# Mutating an antibody against a RelE/ParE family toxin

The target is a bacterial type II toxin-antitoxin system RelE/ParE family toxin.

Target sequence (residues named without a prefix): MPIIYKIHLARNAERDIEYIFAYLMRERPSAAAKFIYKLEASPARLNYNPARFPKIRERTTRRHTYRRFLFLSYRLVYRIHRNKVLLLRVFHQAQLLRDLE

Starting antibody Fv (H: for heavy, L: for light, each numbered sequentially): VH: QVHLVQSGSELKKPGASVKVSCKASGYTDDVGFIKWVRQAPGQGLEWMGWILVPDGTTAYAQGFTGRFVFSLDTSVDTAFLEISSLKTEDTGIYYCATRRRGPTESVSDLFFWMDVWGRGTLVTVSS VL: QSVLTQPPSASGTPGQSVNISCSGSSSNIGRSYVYWYQQLPGTAPKLLIYRNNNRASGVPDRFSGSKSDTSASLAISGLRSEDEADYYCATVESDTFTQLFGGGTKLTVL

Structure prediction before any mutation:
Amino acid sequence: MPIIYKIHLARNAERDIEYIFAYLMRERPSAAAKFIYKLEASPARLNYNPARFPKIRERTTRRHTYRRFLFLSYRLVYRIHRNKVLLLRVFHQAQLLRDLE
Amino acid sequence: QVHLVQSGSELKKPGASVKVSCKASGYTDDVGFIKWVRQAPGQGLEWMGWILVPDGTTAYAQGFTGRFVFSLDTSVDTAFLEISSLKTEDTGIYYCATRRRGPTESVSDLFFWMDVWGRGTLVTVSS
Amino acid sequence: QSVLTQPPSASGTPGQSVNISCSGSSSNIGRSYVYWYQQLPGTAPKLLIYRNNNRASGVPDRFSGSKSDTSASLAISGLRSEDEADYYCATVESDTFTQLFGGGTKLTVL
């Protein structure tokens, strides 16, 4: 079977990204650009062997396996389903995990 | 589907102000960025900036950081462009545009994909 | 100030193919996706091509996009009179994260 996974952004991940980007653009457009550049590279790294990154440490109410990918000061939380990687949330690393799905 | 309905044409004198509206209808909860684009008569498209729905954060392109103000009234799903101290060179068609929500494989689409456009508002500034 | 350069006009006869070029730089087309918009006379722009070479919904397969290095191209095969419009390339200036439009190309179908 091919090991290339299809990447899908969940609605909450889209809102997280929009909110972070807007915040950064207000203060430092170059930081906003760097955030998008690094984040855009993350899906390409997750389409191959996405299980290589650690599971989250937090307890969750759902029985899915949630994993995280770190970039800059943020945590990209995702799960794997069949041949897809579902990008669920993007959090600042100090934030508590909430509403993964 | 989300639709953008813009206010009607405006005829103004130099020094006046104008406020163009861009009302979102349909699947409005999915609207993220609203982009503003100017087209002077016989000219190409000019990116002016954006406003994020619902939080109201704005960014303006170079050249649009003074007299141009984006705003929102989320109670009626409407974005606004206000131009103060109008000059004759402000004459043109002002479009609002956004991305229709849907699956994407690229983060860049959240910001630069514009597949829903208003019909445009003609603003004419003449003495 | 970054500029995307397009020829101001292009022309062809029905059935022919035409290419519309868009020249940029390493900090825009070289690092960012290219989008193409079609503007029919008296109408709002319409998204035609996204992420270099993908057709938007409802766009016929005779429209195609490509990108190489710091340039992009819109190809239209099997020209039809309804293709007569202005065409704009767009991309992102990666240093400022701002959108750029090309100057536009008026396509005439003779």

All structures and binding effects here are inferred by computation, not observed in experiments.

## 1. H:Phe33 and H:Val107

The first variant has methionine in place of H:Phe33, which rests against Glu18 and Phe21, and asparagine in place of H:Val107, which touches Ile17, Ile36 and Leu39. The calculation strongly disfavors it.

Methionine finds no stable contact. Asparagine retains Leu39 and a backbone hydrogen bond to Glu40 but loses both isoleucines. A polar amide probably suits this greasy patch poorly, though either mutation could be responsible.

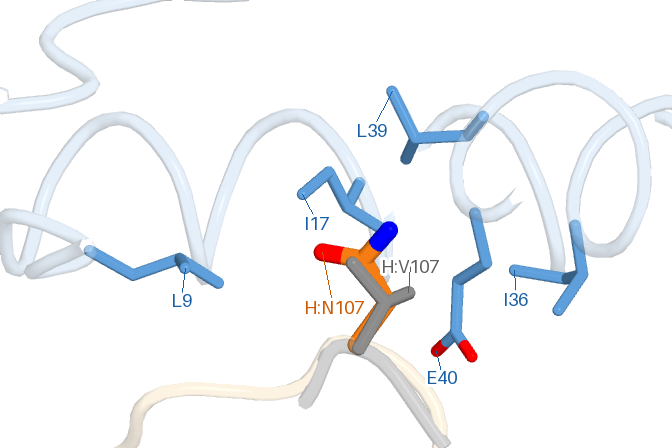
Asparagine (orange) in place of H:Val107 (gray), with target residues Leu9, Ile17, Ile36, Leu39 and Glu40 in blue. Here and below, any dashes link polar atoms that lie close in one sampled model; a bond that most other predictions lack is treated as absent in the text.

## 2. H:Thr57 and H:Ser108

H:Thr57 lies against Ala22 and Arg26, and H:Ser108 hydrogen-bonds through its backbone to Glu40. With glutamate and asparagine in their respective places, predicted affinity is essentially unchanged.

Glutamate forms a salt bridge with Arg26, while asparagine loses the Glu40 bond. These effects may cancel, or both may be small.

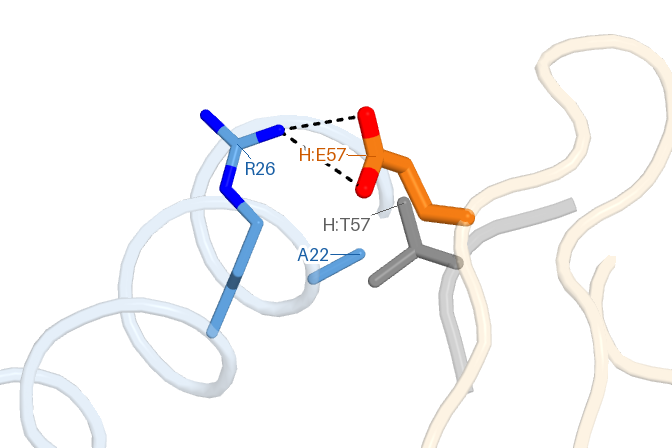
Glutamate in place of H:Thr57, beside Ala22 and Arg26.

## 3. H:Trp50 and H:Phe111

Aspartate goes in place of H:Trp50, which covers Phe21, Ala22 and Met25, and glutamate in place of H:Phe111, which meets Ile17, Phe21 and Ile36. The pair is expected to reduce affinity.

Neither acid holds a contact, and H:Val107 loses Ile36 and Glu40. Charged groups are costly to bury, so they likely make poor partners for the nonpolar surface around Phe21.

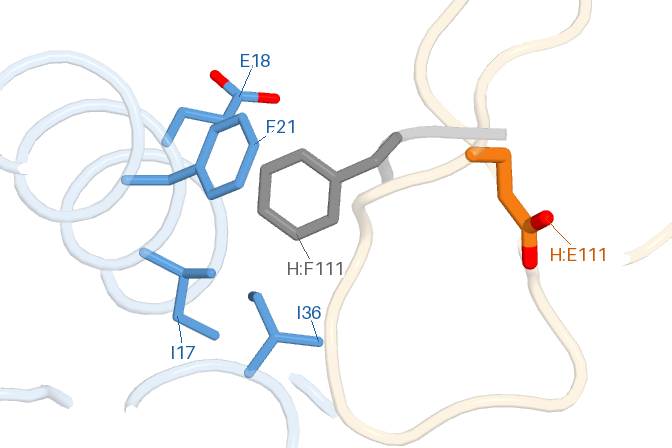
Glutamate in place of H:Phe111, with Ile17, Glu18, Phe21 and Ile36.

## 4. H:Pro54 and H:Phe111

This variant has phenylalanine in place of H:Pro54, which only grazes Arg15, and tyrosine in place of H:Phe111, the partner of Ile17, Phe21 and Ile36. It is disfavored by the calculation.

The new phenylalanine reaches Tyr19, but the tyrosine loses Ile17. Its hydroxyl may fit awkwardly among nonpolar side chains, although this pair cannot establish that.

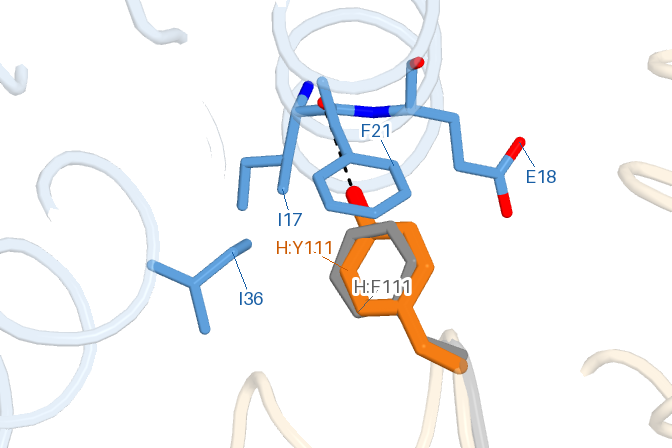
Tyrosine in place of H:Phe111, near Ile17, Glu18, Phe21 and Ile36.

## 5. H:Phe33 and L:Arg31

Here tyrosine stands in place of H:Phe33, next to Glu18 and Phe21, and lysine in place of L:Arg31, which brushes Tyr37. The calculation shows no clear preference.

Tyrosine gives up Phe21 but stays against Glu18 and hydrogen-bonds to its backbone, plausibly an even trade. Lysine makes no lasting contact.

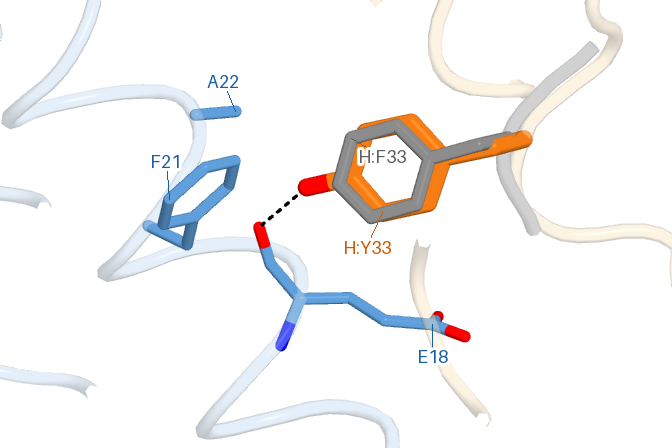
Tyrosine in place of H:Phe33, with Glu18, Phe21 and Ala22.

## 6. H:Ala59 and H:Ser106

H:Ala59 is marginally in contact with Met25, and H:Ser106 hydrogen-bonds to Glu40. Leucine in place of the alanine and asparagine in place of the serine leave expected affinity about the same.

Leucine settles against Met25. Asparagine loses the Glu40 bond, but H:Ser108 supplies another, perhaps compensating. H:Val107 also slips off Ile17 and Ile36, so that loss alone seems unlikely to explain variant 1.

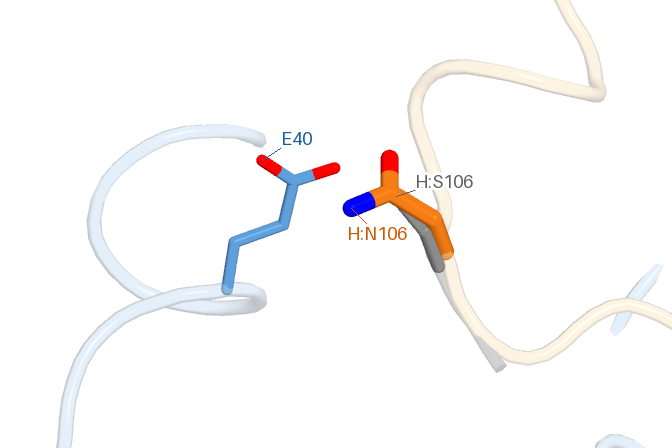
Asparagine in place of H:Ser106, beside Glu40.

## 7. H:Leu52 and H:Phe111

Isoleucine in place of H:Leu52, which touches Glu18 and Tyr19, accompanies tyrosine in place of H:Phe111, which touches Ile17, Phe21 and Ile36. The variant is neither favored nor disfavored by the calculation.

Isoleucine only skims the target, and tyrosine shifts to Glu18 and Phe21. A new salt bridge from H:Asp55 to Arg26 and a backbone bond from H:Thr104 to Leu9 may offset the lost packing. The cost of tyrosine at H:111 therefore seems to depend on context.

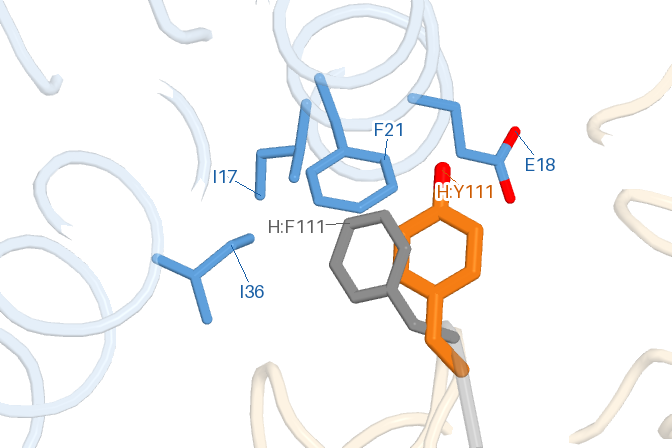
Tyrosine in place of H:Phe111, shown with Ile17, Glu18, Phe21 and Ile36.

## 8. H:Asp30 and H:Glu105

Asparagine is put in place of H:Asp30, the salt-bridge partner of Arg11, and lysine in place of H:Glu105, which lightly touches Lys6 and Ile7. Predicted affinity hardly moves.

The salt bridge disappears, and lysine has no stable partner. The bridge may be worth little because water competes for both charges.

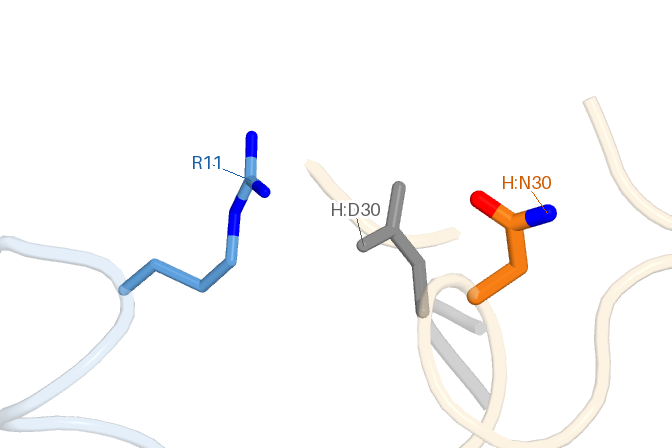
Asparagine in place of H:Asp30, near Arg11.

## 9. H:Pro54 and L:Thr96

Phenylalanine again appears in place of H:Pro54, near Arg15, now with lysine in place of L:Thr96, which grazes Met25 and Pro29. No appreciable change in affinity is expected.

Phenylalanine reaches Tyr19 as before, lysine holds no contact, and neighboring residues show both gains and losses. Variants 4, 7 and 9 together suggest that neither this phenylalanine nor tyrosine at H:111 is harmful in every setting.

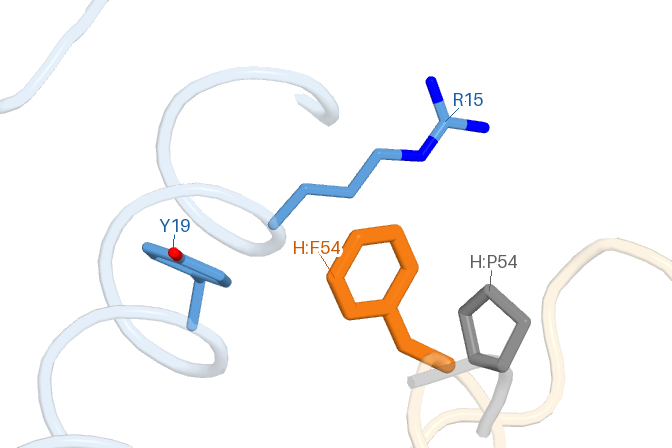
Phenylalanine in place of H:Pro54, with Arg15 and Tyr19.

## 10. H:Thr57 and L:Ser32

This variant has tryptophan in place of H:Thr57, which contacts Ala22 and Arg26, and asparagine in place of L:Ser32, which has no stable target contact. It is expected to enhance affinity, and both mutations are carried forward in the best design so far.

Tryptophan spans Tyr19, Ala22, Tyr23 and Arg26, a stretch of helix that its broad ring can likely cover better than threonine. Asparagine lies against Tyr37 and hydrogen-bonds to it, while L:Arg31 and L:Ser94 also engage that tyrosine. Either site could supply the gain.

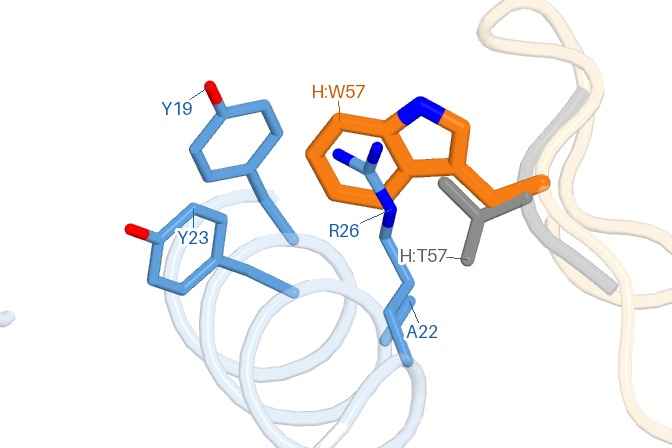
Tryptophan in place of H:Thr57, with Tyr19, Ala22, Tyr23 and Arg26.

## 11. H:Phe33 and H:Ser108

H:Phe33 now touches Glu18, Phe21 and Ala22, and H:Ser108 still bonds to Glu40. With isoleucine in place of the first and leucine in place of the second, the calculation rates the variant level with the best design so far.

Isoleucine barely reaches Glu18, while leucine trades the Glu40 bond for Ile36 and Tyr37. Nonpolar contact gained at one site may replace that lost at the other, so a ring at H:33 appears not to be indispensable.

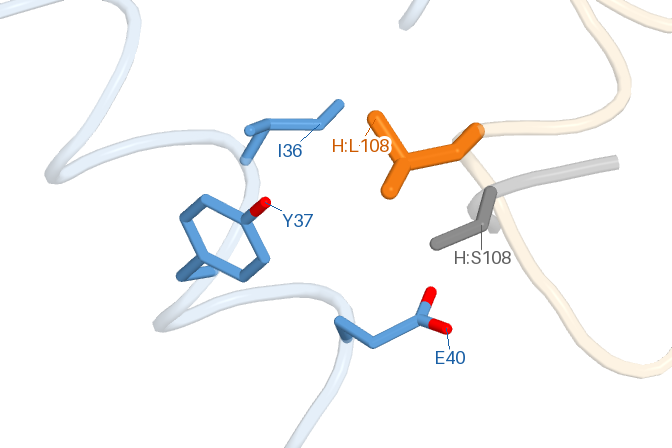
Leucine in place of H:Ser108, with Ile36, Tyr37 and Glu40.

## 12. H:Phe33 and H:Phe111

Asparagine goes in place of H:Phe33 and methionine in place of H:Phe111, two rings that share Phe21 and together touch Ile17, Glu18, Ala22 and Ile36. A large reduction in affinity is expected.

Asparagine only brushes Glu18. Methionine touches Glu18 and Phe21 but neither isoleucine, and H:Trp50 and H:Trp57 also lose some packing. Removing both rings at once probably loosens the center of the interface.

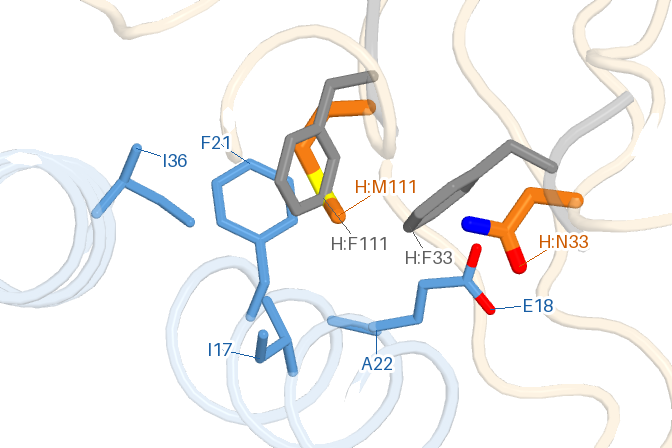
Methionine in place of H:Phe111 and asparagine in place of H:Phe33, with Ile17, Glu18, Phe21, Ala22 and Ile36.

## 13. H:Val31 and H:Leu110

Threonine is placed where H:Val31 grazes Arg15, and glutamate where H:Leu110 lies against Glu14 and Ile17. The calculation disfavors the combination.

Threonine gains hydrogen bonds to Arg11 and Glu18. Glutamate, however, loses Ile17 and sits close to Glu14 and Glu18, and the salt bridge from H:Arg99 to Glu14 breaks. Repulsion and lost packing likely outweigh the new bonds.

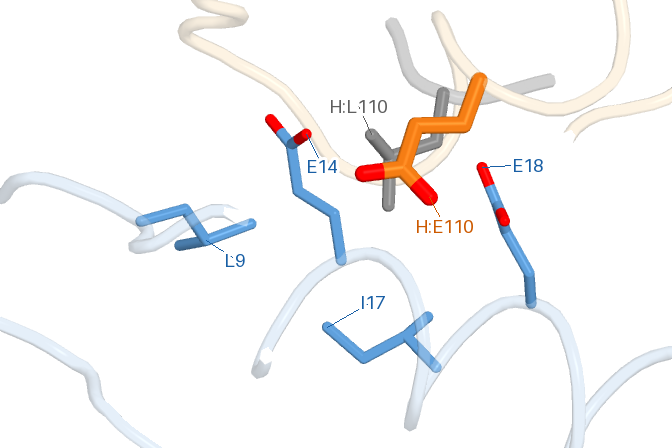
Glutamate in place of H:Leu110, with Leu9, Glu14, Ile17 and Glu18.

## 14. H:Gly32 and H:Trp57

This variant has serine in place of H:Gly32, which skims Glu18, and threonine in place of H:Trp57, which spans Tyr19, Ala22, Tyr23 and Arg26. Affinity is expected to fall.

Serine hydrogen-bonds to Glu18, but threonine retains only Ala22. Since L:Asn32 is still present, the result suggests that tryptophan contributed in variant 10, though the serine may carry its own cost.

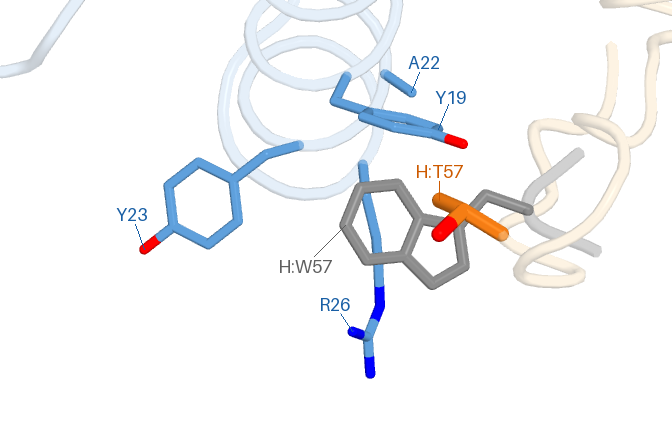
Threonine in place of H:Trp57, with Tyr19, Ala22, Tyr23 and Arg26.

## 15. H:Arg101 and H:Ser108

In the best design so far, H:Arg101 has no stable target contact and H:Ser108 bonds to Glu40. Phenylalanine and threonine in their respective places make little difference to predicted affinity.

Phenylalanine leans on Arg11, and threonine loses the Glu40 bond. As in variants 2 and 11, that bond appears expendable.

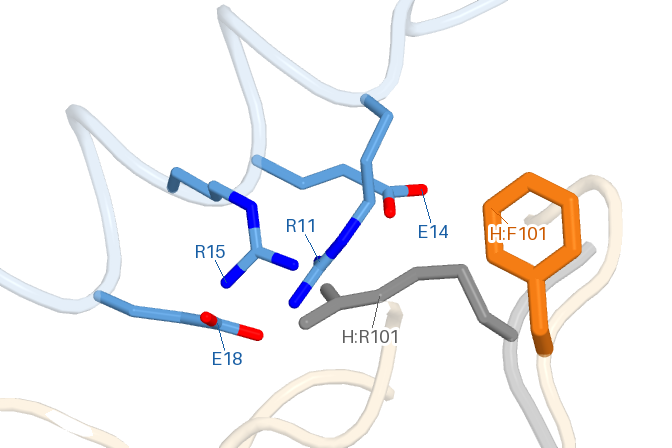
Phenylalanine in place of H:Arg101, with Arg11, Glu14, Arg15 and Glu18.

## 16. H:Leu110 and H:Phe111

Serine stands in place of H:Leu110, which touches Glu14 and Ile17, and tryptophan in place of H:Phe111, which touches Ile17, Phe21 and Ile36. This variant is disfavored by the calculation.

Tryptophan keeps the phenylalanine's partners, but serine loses Ile17, and H:Val107 loses Ile36 and Glu40. As in variant 13, a polar residue at H:110 may leave Ile17 poorly covered. The larger ring could also crowd the loop.

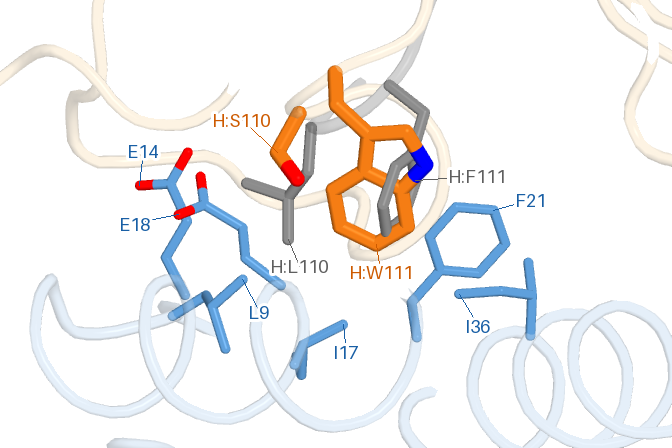
Serine in place of H:Leu110 and tryptophan in place of H:Phe111, with Leu9, Glu14, Ile17, Glu18, Phe21 and Ile36.

## 17. H:Leu52 and H:Trp113

Tyrosine goes in place of H:Leu52, which currently touches Glu18 and Ala22, and alanine in place of H:Trp113, which makes no stable target contact. The calculation favors this variant, so it becomes the best design so far, with both mutations retained.

Tyrosine adds Tyr19 to the leucine's partners, and H:Asp30 gains a salt bridge with Arg15, although H:Asp29 loses its backbone bonds. Fuller coverage of the helix is a plausible reason. Alanine holds no target contact, but an indirect effect on its loop cannot be excluded.

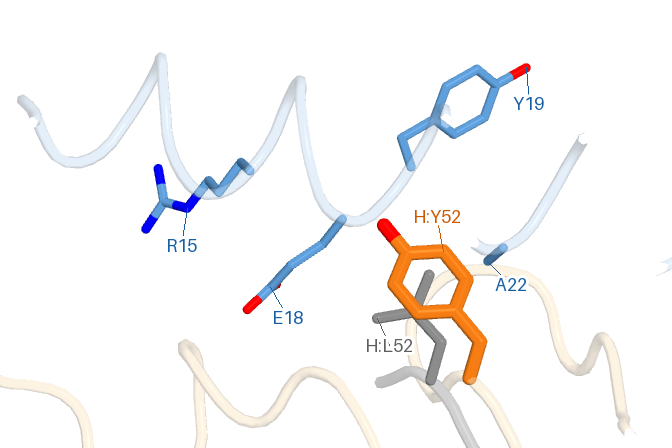
Tyrosine in place of H:Leu52, with Arg15, Glu18, Tyr19 and Ala22.

## 18. H:Tyr52 and H:Trp57

Isoleucine is put in place of H:Tyr52 and threonine in place of H:Trp57, which between them cover Glu18, Tyr19, Ala22, Tyr23 and Arg26. The mutations are expected to reduce affinity sharply.

Isoleucine touches Phe21 and Ala22, and threonine hydrogen-bonds to Arg26, but neither reaches Tyr19 or Tyr23. H:Trp50 also loses Ala22 and Met25. New polar links to Arg26 apparently cannot replace the aromatic packing.

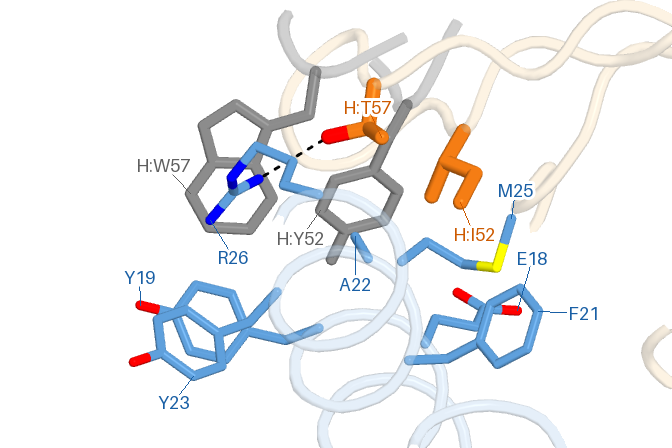
Isoleucine in place of H:Tyr52 and threonine in place of H:Trp57, with Glu18, Tyr19, Phe21, Ala22, Tyr23, Met25 and Arg26.

## The resulting design and the target's preferences

Variant 17 is the best overall and is expected to bind more tightly than the start. It carries H:Tyr52, H:Trp57, H:Ala113 and L:Asn32.

Final sequence: VH: QVHLVQSGSELKKPGASVKVSCKASGYTDDVGFIKWVRQAPGQGLEWMGWIYVPDGWTAYAQGFTGRFVFSLDTSVDTAFLEISSLKTEDTGIYYCATRRRGPTESVSDLFFAMDVWGRGTLVTVSS VL: QSVLTQPPSASGTPGQSVNISCSGSSSNIGRNYVYWYQQLPGTAPKLLIYRNNNRASGVPDRFSGSKSDTSASLAISGLRSEDEADYYCATVESDTFTQLFGGGTKLTVL

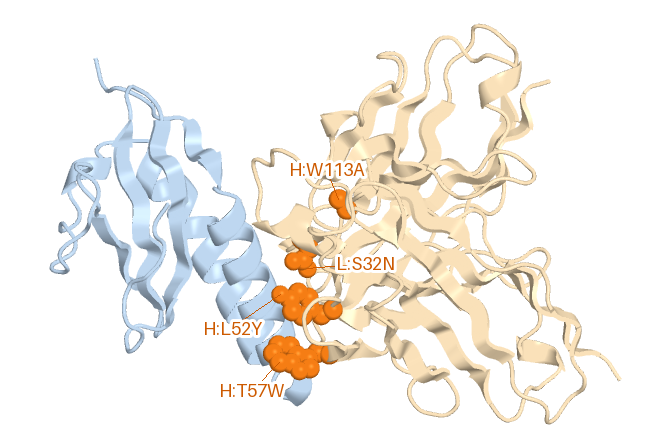
The final complex, with the target pale blue, the binder pale orange and the side chains that differ from the start as orange spheres.

The predictions favor broad nonpolar coverage of the target's helices. Around Ile17, Phe21, Met25 and Ile36, they favor keeping H:Phe33, H:Trp50, H:Phe111 and L:Phe97, alongside the aliphatic H:Val107 and H:Leu110. Over Tyr19, Ala22 and Tyr23, they favor large rings, tyrosine at H:52 and tryptophan at H:57. Asparagine at L:32 offers Tyr37 a hydrogen-bonding partner. Because mutations come in pairs, these individual assignments remain inferences.

Polar contacts with Arg11, Arg26 and Glu40 appear more negotiable, and H:30, H:106 and H:108 tolerate substitution. The calculations argue against burying charges near Phe21, placing an acid beside Glu14 and Glu18, putting polar side chains against Ile17, or removing neighboring aromatic rings together.